A binder at this site has to cover a stretch of β-sheet and its adjoining loops, where nonpolar side chains lie among charged groups and exposed backbone. Burying nonpolar surface is generally favorable, but any polar group that loses its water needs a new partner. The target is a bacterial DUF2948 domain-containing protein, and the binder is a helical miniprotein of 85 residues.

Target sequence: MSYKPLQMTAEDRDDLQVIAACLQDALIPLSGMEYDRTSGHFHLIANRFCWECEPENLDGNSYYARVAAGVAFHHVKDVHKKGFDPQSKNELINLLTIHHEENDCIHLIFSGGSEIKLSVNKLSCHLKDVDEPYPTPNQPVHP

Starting binder sequence: MPKPPGKTEKDLREFVFEVIKRQEPSISDEMAEKIVDEIFKDYGDAILEHPDDAALFAHVYFIKQAFNVKDPELAELYKRLAGLN

Predicted starting complex, target first:
Amino acid sequence: MSYKPLQMTAEDRDDLQVIAACLQDALIPLSGMEYDRTSGHFHLIANRFCWECEPENLDGNSYYARVAAGVAFHHVKDVHKKGFDPQSKNELINLLTIHHEENDCIHLIFSGGSEIKLSVNKLSCHLKDVDEPYPTPNQPVHP
Amino acid sequence: MPKPPGKTEKDLREFVFEVIKRQEPSISDEMAEKIVDEIFKDYGDAILEHPDDAALFAHVYFIKQAFNVKDPELAELYKRLAGLN
Repeated sequence: MSYKPLQMTAEDRDDLQVIAACLQDALIPLSGMEYDRTSGHFHLIANRFCWECEPENLDGNSYYARVAAGVAFHHVKDVHKKGFDPQSKNELINLLTIHHEENDCIHLIFSGGSEIKLSVNKLSCHLKDVDEPYPTPNQPVHP
Repeated sequence: MPKPPGKTEKDLREFVFEVIKRQEPSISDEMAEKIVDEIFKDYGDAILEHPDDAALFAHVYFIKQAFNVKDPELAELYKRLAGLN
């Protein structure tokens, strides 16, 4: 298996769509999100599904890979979170998509209706894999 | 590809120790074990609840330490552990 770590920068809407595709169905810990108003940086860490990795199938079970990736947005003026359960302090949430809506808003949409809106001065998003891939089942079937 | 962890706290501590060793191969066993203890103090409940994501919670710890510790040498260690070289 030949794995090459991702390192990407998005400065326009088309670039962001590539990052969003890489992050589709990523697992994101709420505790890993941080906004530094002074620097204008909003970052999170994501267990992204490795769409480019070769899957393994064993007896009807799919073993795919996930890899920890850092995601950073720059030029962030404000962060608005909506629909998060305050009782889920260590919960992992699924990222569905990222939209650049007009030049001053980036919209992260999660499963279950949760969302984050970033007010930005301009679009700047960075994705970097920070660890090696490791196996994950797609969605477990409980015995 | 790395082996999936076992499910006990002992298994998951060993797995997190291996995460640290692969991110910083020159780290002493003593320092790595100290960092494992700190990770489990902060995220042990989360790791036990989500054992398939133990590496993810270790990386959450690394990044928070990289930007919050005051000792510049220790901050650089955590940047390397976090993969921010």

All structures and outcomes here are computed, and none comes from an experiment. Mutations are always in the binder, and each mutant is made from and compared with the parent, meaning the best design so far.

The first mutant changes valine 19 to isoleucine in helix 1, where the valine just grazes the target's Asp131. It scores below the parent. Ile19 makes the same marginal contact, and elsewhere the binder's Lys64 gains a salt bridge to the target's Glu34. These contacts do not explain the decline.

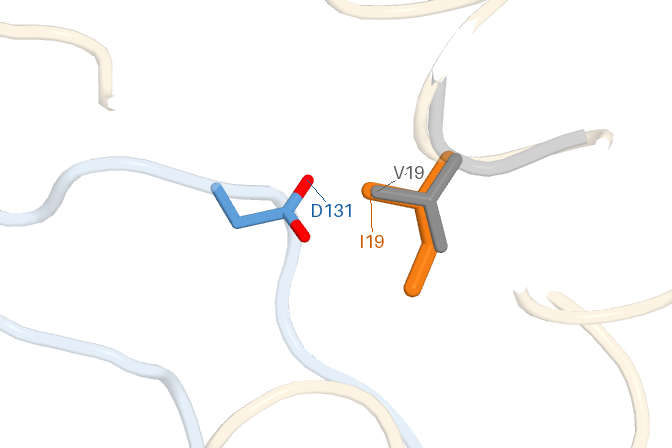
Valine 19 to isoleucine beside the target's Asp131, with the old side chain in gray, the new one in orange and the target in blue. Here and below, any dashes link polar atoms that lie close in one sampled model; the description keeps to bonds found in a majority of the models.

Near the C-terminus, glycine 83 to glutamate is paired with leucine 84 to tryptophan. The Gly83 backbone hydrogen-bonds to the target's Lys128, while Leu84 has no consistent partner. The pair is predicted to be severely damaging, and the binder can no longer be placed reliably. The loop may need glycine's flexibility or lack room for tryptophan, but the two effects cannot be separated.

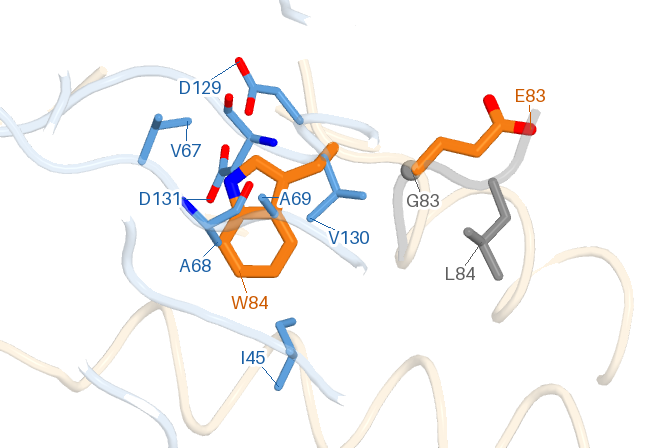
Glycine 83 to glutamate and leucine 84 to tryptophan, overlaid on the parent's pose near target residues Ile45, Ala68, Val130 and Asp131.

Next come arginine 22 to glutamate and alanine 46 to lysine. Arg22, in helix 1, forms salt bridges with the target's Asp131 and Glu132, and Ala46, in helix 2, rests against its Asn90. This mutant scores far below the parent, with no dependable binding mode. A carboxylate facing two acidic residues would plausibly be repelled, although the lysine may contribute too.

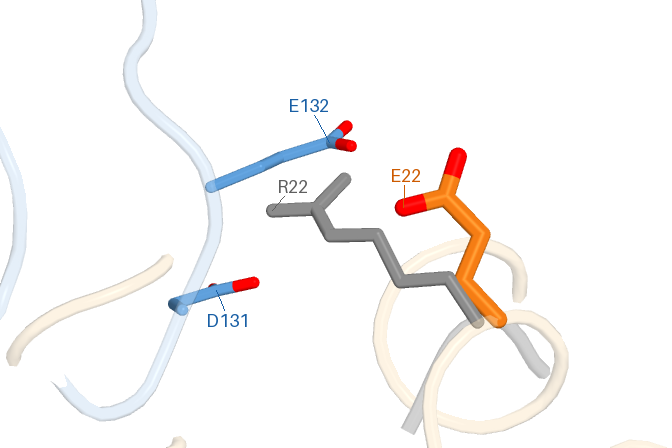
Arginine 22 to glutamate, overlaid on the parent's pose beside the target's Asp131 and Glu132.

Glutamate 38 to glycine alters a helix 2 position that has no lasting contact with the target. The mutation is predicted to be damaging. Gly38 makes no contact either, and a new salt bridge from binder Lys64 to target Glu34 does not rescue it. Glycine is a poor helix former, so the cost may lie in the binder's own fold.

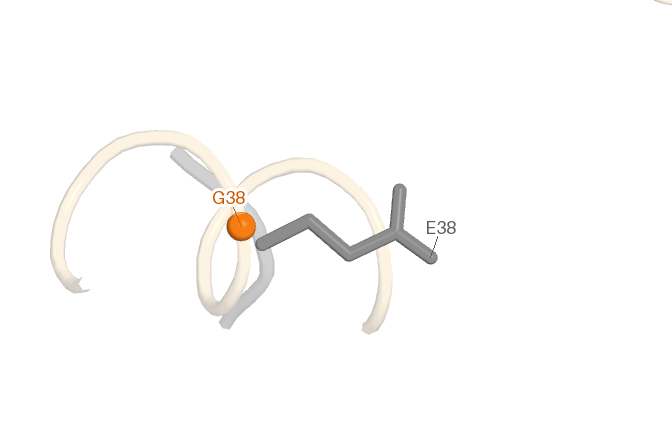
Glutamate 38 to glycine, with no target residue near enough to be drawn.

In the loop before helix 3, histidine 50 to methionine accompanies aspartate 53 to phenylalanine. Both original residues touch the target's Leu92, and Asp53 also hydrogen-bonds to its Asn47. The result scores far below the parent and leaves the placement of the binder uncertain. Two hydrophobic replacements may remove polar interactions that shape and position this loop.

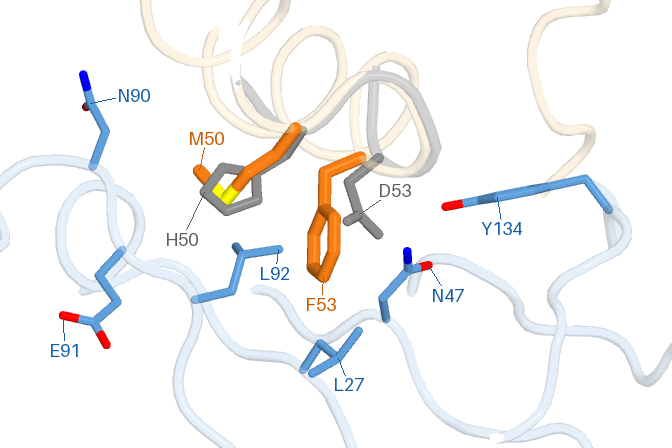
Histidine 50 to methionine and aspartate 53 to phenylalanine, overlaid on the parent's pose near target residues Asn47, Asn90, Leu92 and Tyr134.

Another mutant combines arginine 22 to asparagine with glutamine 23 to histidine. Arg22 pairs with the target's Asp131 and Glu132, while Gln23 hydrogen-bonds to the backbone of its Val130 and lies against Asp131. The combination is predicted to be very damaging, and no convincing complex emerges. Asparagine lacks arginine's charge and reach, and histidine may miss the backbone bond, so either could be responsible.

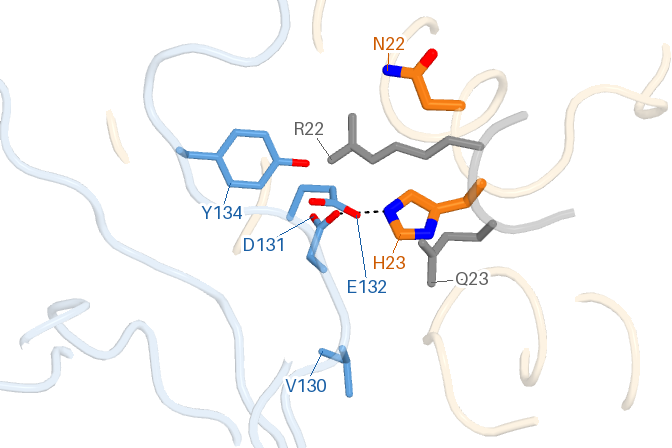
Arginine 22 to asparagine and glutamine 23 to histidine, facing the target's Val130, Asp131, Glu132 and Tyr134.

Glutamine 23 to tyrosine changes only the residue bonded to the target's Val130 backbone. It scores far below the parent. There is no trustworthy structure to inspect, but a bulky, rigid ring probably cannot put a polar group where the slender glutamine puts its amide.

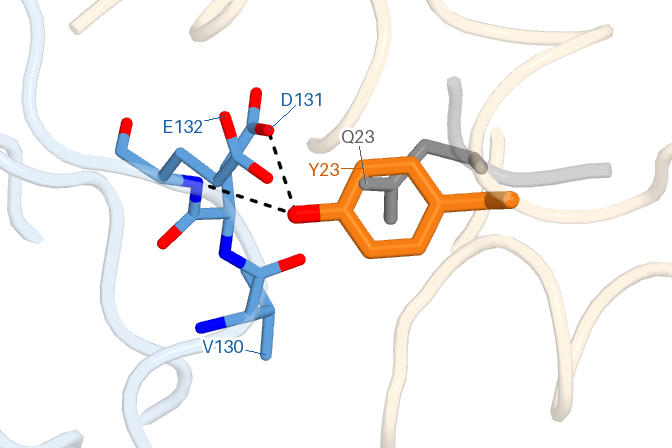
Glutamine 23 to tyrosine, next to the target's Val130, Asp131 and Glu132.

In helix 3, isoleucine 63 to phenylalanine replaces a side chain that only brushes the target's His43. This is predicted to be advantageous, and the mutant becomes the parent. Phe63 lies against the target's Ile45, taking over that contact from the binder's His59. Two hydrogen bonds also appear, from binder His50 to the target's Asn90 backbone and from the binder's Asp52 backbone to target Tyr134. The larger ring likely covers nonpolar sheet surface that isoleucine reaches poorly.

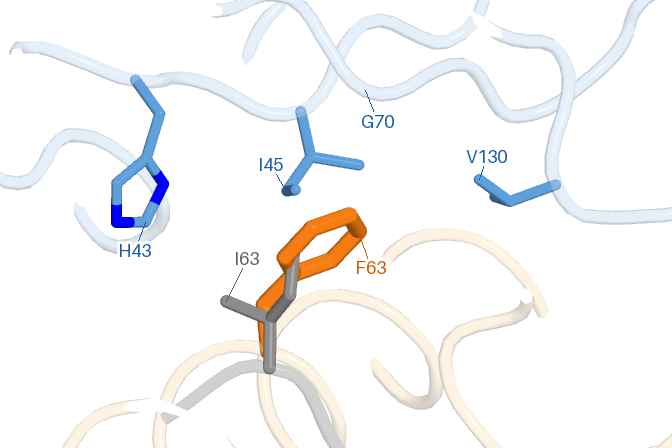
Isoleucine 63 to phenylalanine among target residues His43, Ile45, Gly70 and Val130.

With Phe63 in place, leucine 56 to lysine is tried alongside lysine 64 to arginine, both in helix 3. Leu56 sits on the target's Pro29, Ile45 and Asn47, and Lys64 hydrogen-bonds to its Ser31 backbone. The mutant scores far below the parent and has no well-defined docking position. Burying a charge at position 56 is the likelier cause, though the milder change at 64 cannot be cleared.

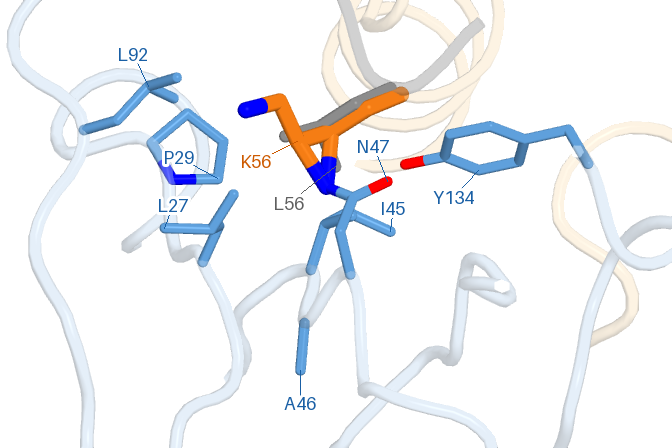
Leucine 56 to lysine, with target residues including Pro29, Ile45, Asn47 and Tyr134.

Valine 19 to lysine puts a positive charge where valine lightly touches the target's Asp131. The change is predicted to be damaging. Lys19 does form a salt bridge with Asp131, but the binder's Gln23 and His50 lose their bonds to the target backbone at Val130 and Asn90, and its Arg22 no longer nestles against target Glu132. The longer side chain seems to disturb interactions worth more than the one it adds.

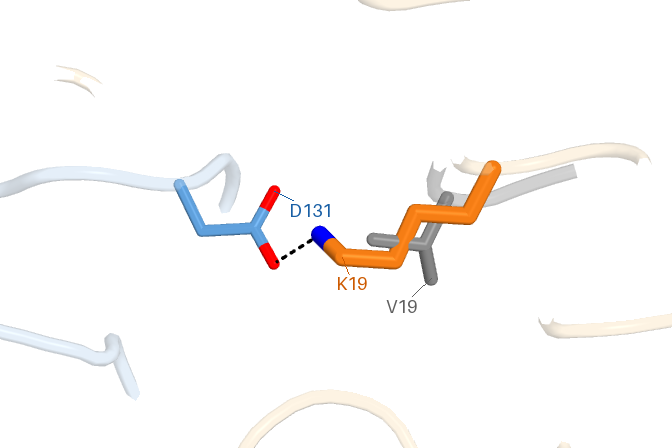
Valine 19 to lysine beside the target's Asp131.

At the N-terminus, proline 2 to lysine replaces a residue that skims the target's Pro133 and Pro135. It is predicted to be tolerated, scoring about level with the parent, which is kept. Lys2 makes only glancing contact with the target's Leu58 and Pro135, and the backbone bond from binder Asp52 to target Tyr134 disappears. Such a peripheral side chain probably contributes little in either form.

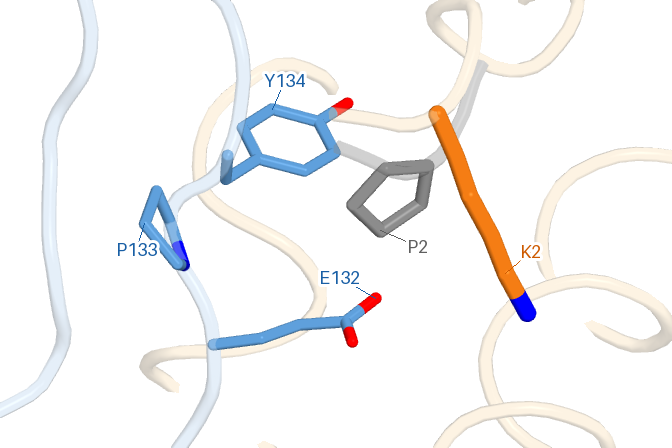
Proline 2 to lysine near the target's Glu132, Pro133 and Tyr134.

Glutamate 49 to glutamine in helix 2 comes together with phenylalanine 57 to glutamate in helix 3. Glu49 scarcely reaches the target's Asn90, whereas Phe57 leans on its Pro29 and Leu92. Together they score far below the parent. Neither new residue holds a contact, and the binder's Ala46 and His50 let go of the target's Asn90 and Leu92 region. Trading a ring for a charge beside nonpolar residues is the probable cause, although that mutation is not tested alone.

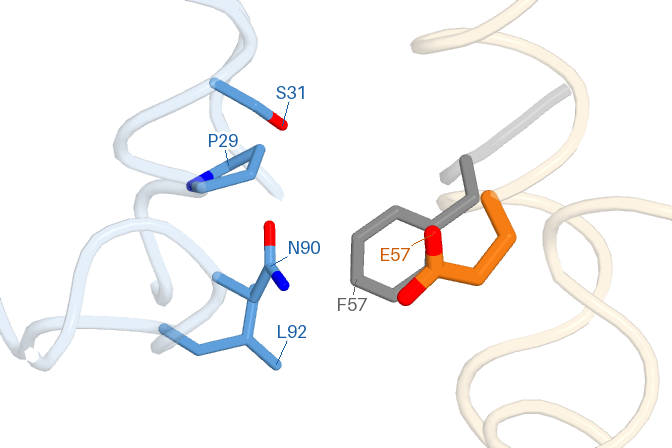
Phenylalanine 57 to glutamate near the target's Pro29, Ser31, Asn90 and Leu92.

Along helix 3, the next mutant carries leucine 56 to tryptophan and asparagine 68 to histidine. Leu56 contacts the target's Pro29, Ile45 and Asn47, and Asn68 grazes its Glu34. This mutant scores above the parent, and both mutations are carried forward. Trp56 keeps the leucine's partners and adds the target's Ala46, Ala68 and Tyr134, while His68 hydrogen-bonds to Glu34. The binder's Asp53 now rests on and hydrogen-bonds to target Tyr134, although its Ala46 and His50 lose their contacts around target Asn90 and Leu92. Broader coverage of the sheet and the new hydrogen bonds plausibly outweigh that loss, but the credit cannot be divided between the mutations.

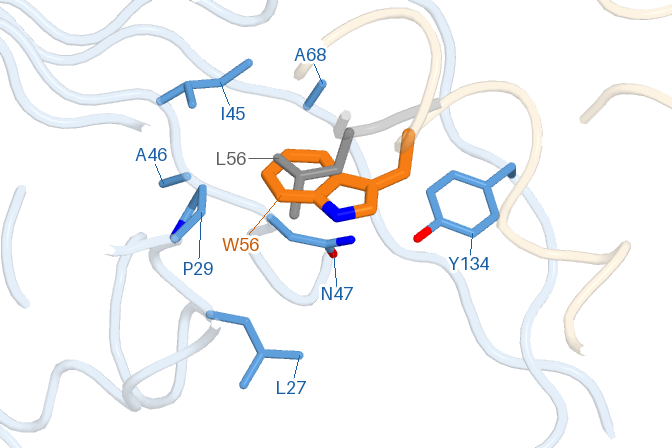
Leucine 56 to tryptophan among target residues Pro29, Ile45, Ala46, Asn47, Ala68 and Tyr134.

Tryptophan 56 to leucine is then combined with tyrosine 61 to phenylalanine. Trp56 spans the target patch from Pro29 to Tyr134, while Tyr61, also in helix 3, has no stable target contact. The pair is predicted to be damaging. Leu56 reaches only the target's Pro29, Ile45 and Asn47, and Phe61 stays unengaged. Contacts with target Asn90 and Leu92 return, but binder Asp53 loses target Tyr134 and binder Phe63 loses target Gly32. Since the binder still has His68, this suggests that the tryptophan itself matters, provided the change at 61 is harmless.

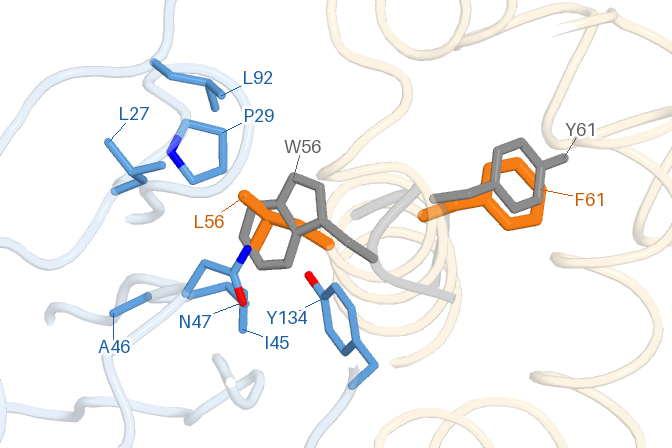
Tryptophan 56 to leucine and tyrosine 61 to phenylalanine, with target residues including Pro29, Ile45, Asn47 and Leu92.

Arginine 22 to tyrosine substitutes an aromatic ring for the side chain bridging the target's Asp131 and Glu132. The mutant scores far below the parent, and its position on the target is unresolved. Tyrosine is large and can donate a hydrogen bond, so the missing property is most likely the positive charge.

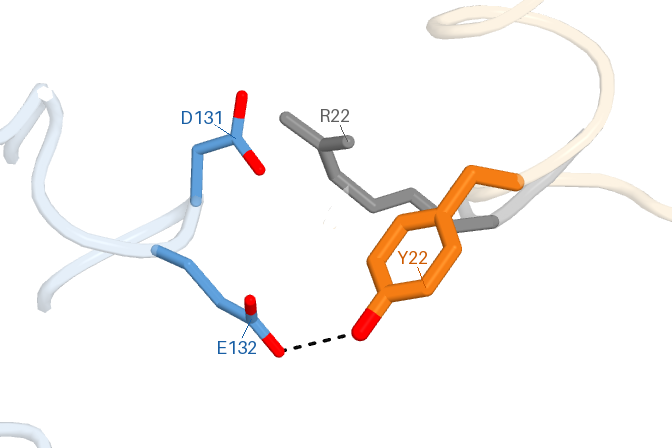
Arginine 22 to tyrosine opposite the target's Asp131 and Glu132.

Histidine 59 to methionine affects a helix 3 residue that fits against the target's Ala68, Val130 and Asp131 and hydrogen-bonds to the last of these. The mutation is predicted to be tolerated, with no real gain, so the parent keeps His59. Met59 touches the same residues without the hydrogen bond, and binder Asp53 loses its packing against target Tyr134. Filling this space appears to matter more than making that bond.

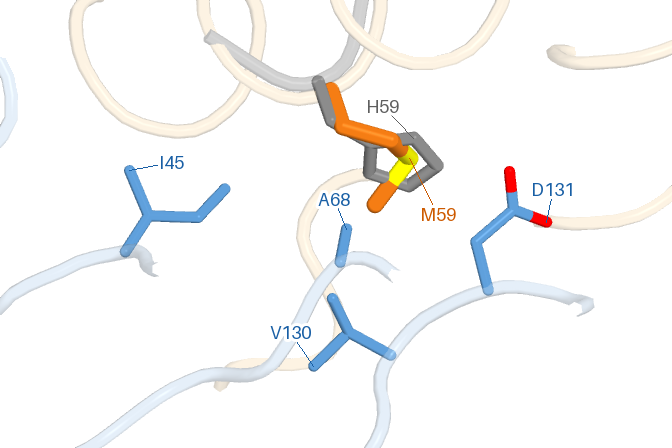
Histidine 59 to methionine among the target's Ile45, Ala68, Val130 and Asp131.

Arginine 22 to glutamine is paired with phenylalanine 63 to histidine. Arg22 holds the target's Asp131 and Glu132, and in this parent Phe63 covers its Gly32, Glu34, His43, Leu44 and Ile45. The double mutation is predicted to be highly damaging, yielding no reliable arrangement of the two chains. It removes a charge and makes a packed ring more polar, and either might account for the result.

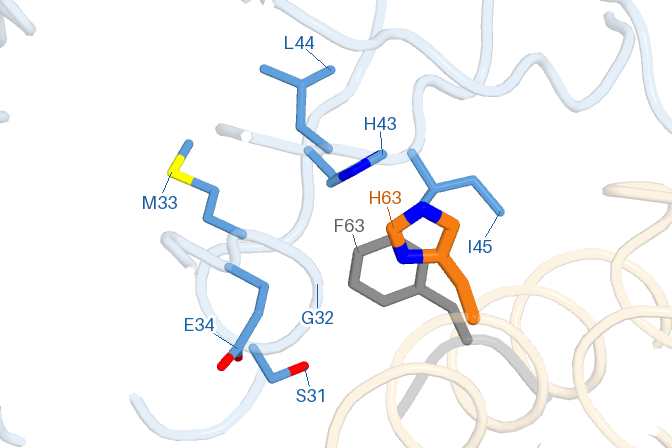
Phenylalanine 63 to histidine, with target residues including Gly32, Glu34, His43, Leu44 and Ile45.

Phenylalanine 63 to asparagine, on its own, replaces the ring over that same target patch with a small amide. It scores far below the parent. Asn63 hardly reaches the target's His43 and Ile45, and the binder's Lys64 and Phe67 lose their packing against target Ser31 and Glu34. New contacts from binder Trp56 to target Leu27 and Leu92, and a bond from binder Asp53 to target Asn47, do not compensate. The ring probably helps seat this whole end of helix 3.

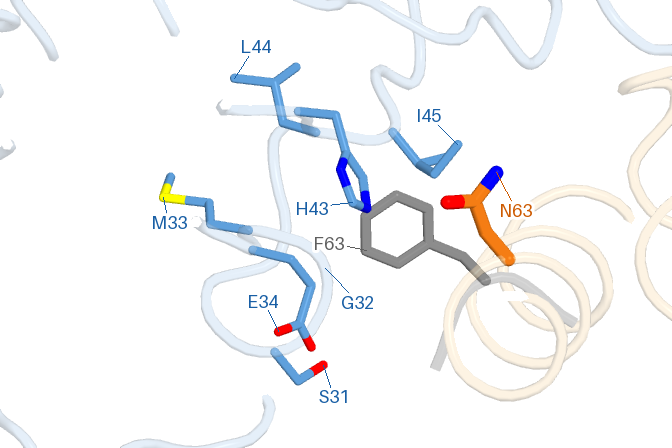
Phenylalanine 63 to asparagine, with target residues including Ser31, Glu34, His43 and Ile45.

Arginine 22 to glutamine, made singly, puts a neutral amide in place of the partner of the target's Asp131 and Glu132. The mutation is predicted to be severely damaging, and no credible docked structure results. Even a long polar side chain apparently cannot stand in for the salt bridges. This mutation is enough to account for the earlier double mutant, so the effect of histidine at binder position 63 remains unknown.

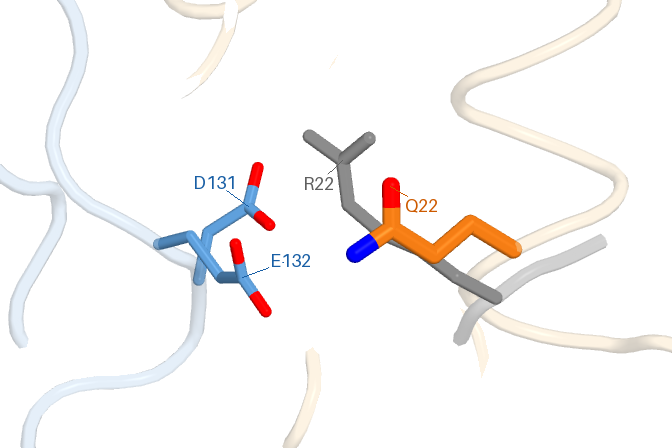
Arginine 22 to glutamine beside the target's Asp131 and Glu132.

The best design overall carries isoleucine 63 to phenylalanine, leucine 56 to tryptophan and asparagine 68 to histidine. It scores far above the starting design, and its interface is predicted with confidence.

Final binder sequence: MPKPPGKTEKDLREFVFEVIKRQEPSISDEMAEKIVDEIFKDYGDAILEHPDDAAWFAHVYFFKQAFHVKDPELAELYKRLAGLN

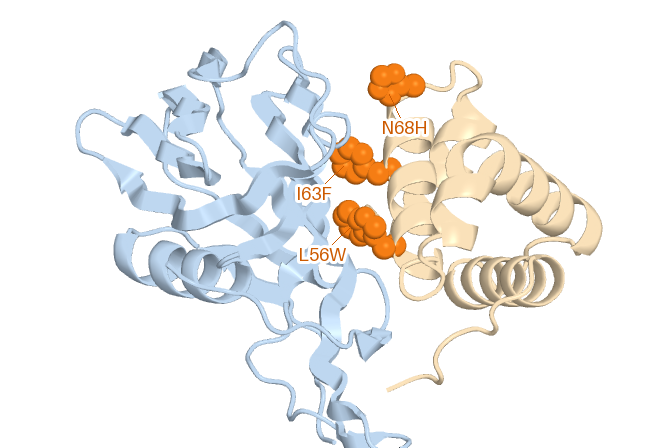
The final complex, with the target in pale blue, the binder in pale orange and the side chains that differ from the start as orange spheres.

For this target, the predictions favor a helix that lays large aromatic side chains across the sheet. Binder position 63 does best with phenylalanine over the target's His43 and Ile45. Position 56 appears to prefer tryptophan between the target's Pro29 and Tyr134, though that evidence comes from double mutants. Between them, position 59 accepts histidine or methionine. The binder's His68 offers a hydrogen bond to the target's Glu34, but its separate value is untested.

At the target's acidic loop, the predictions favor keeping binder Arg22 against Asp131 and Glu132, with binder Gln23 bonded to the Val130 backbone. Every mutant that replaces either scores far below its parent. Paired mutations also argue, less directly, for retaining the binder's Asp53 and Gly83 and for keeping charges out of positions 56 and 57. Other things to avoid are a small polar residue at 63, glycine at 38 within helix 2, and larger side chains at 19, where even an added salt bridge comes with a poorer predicted interface.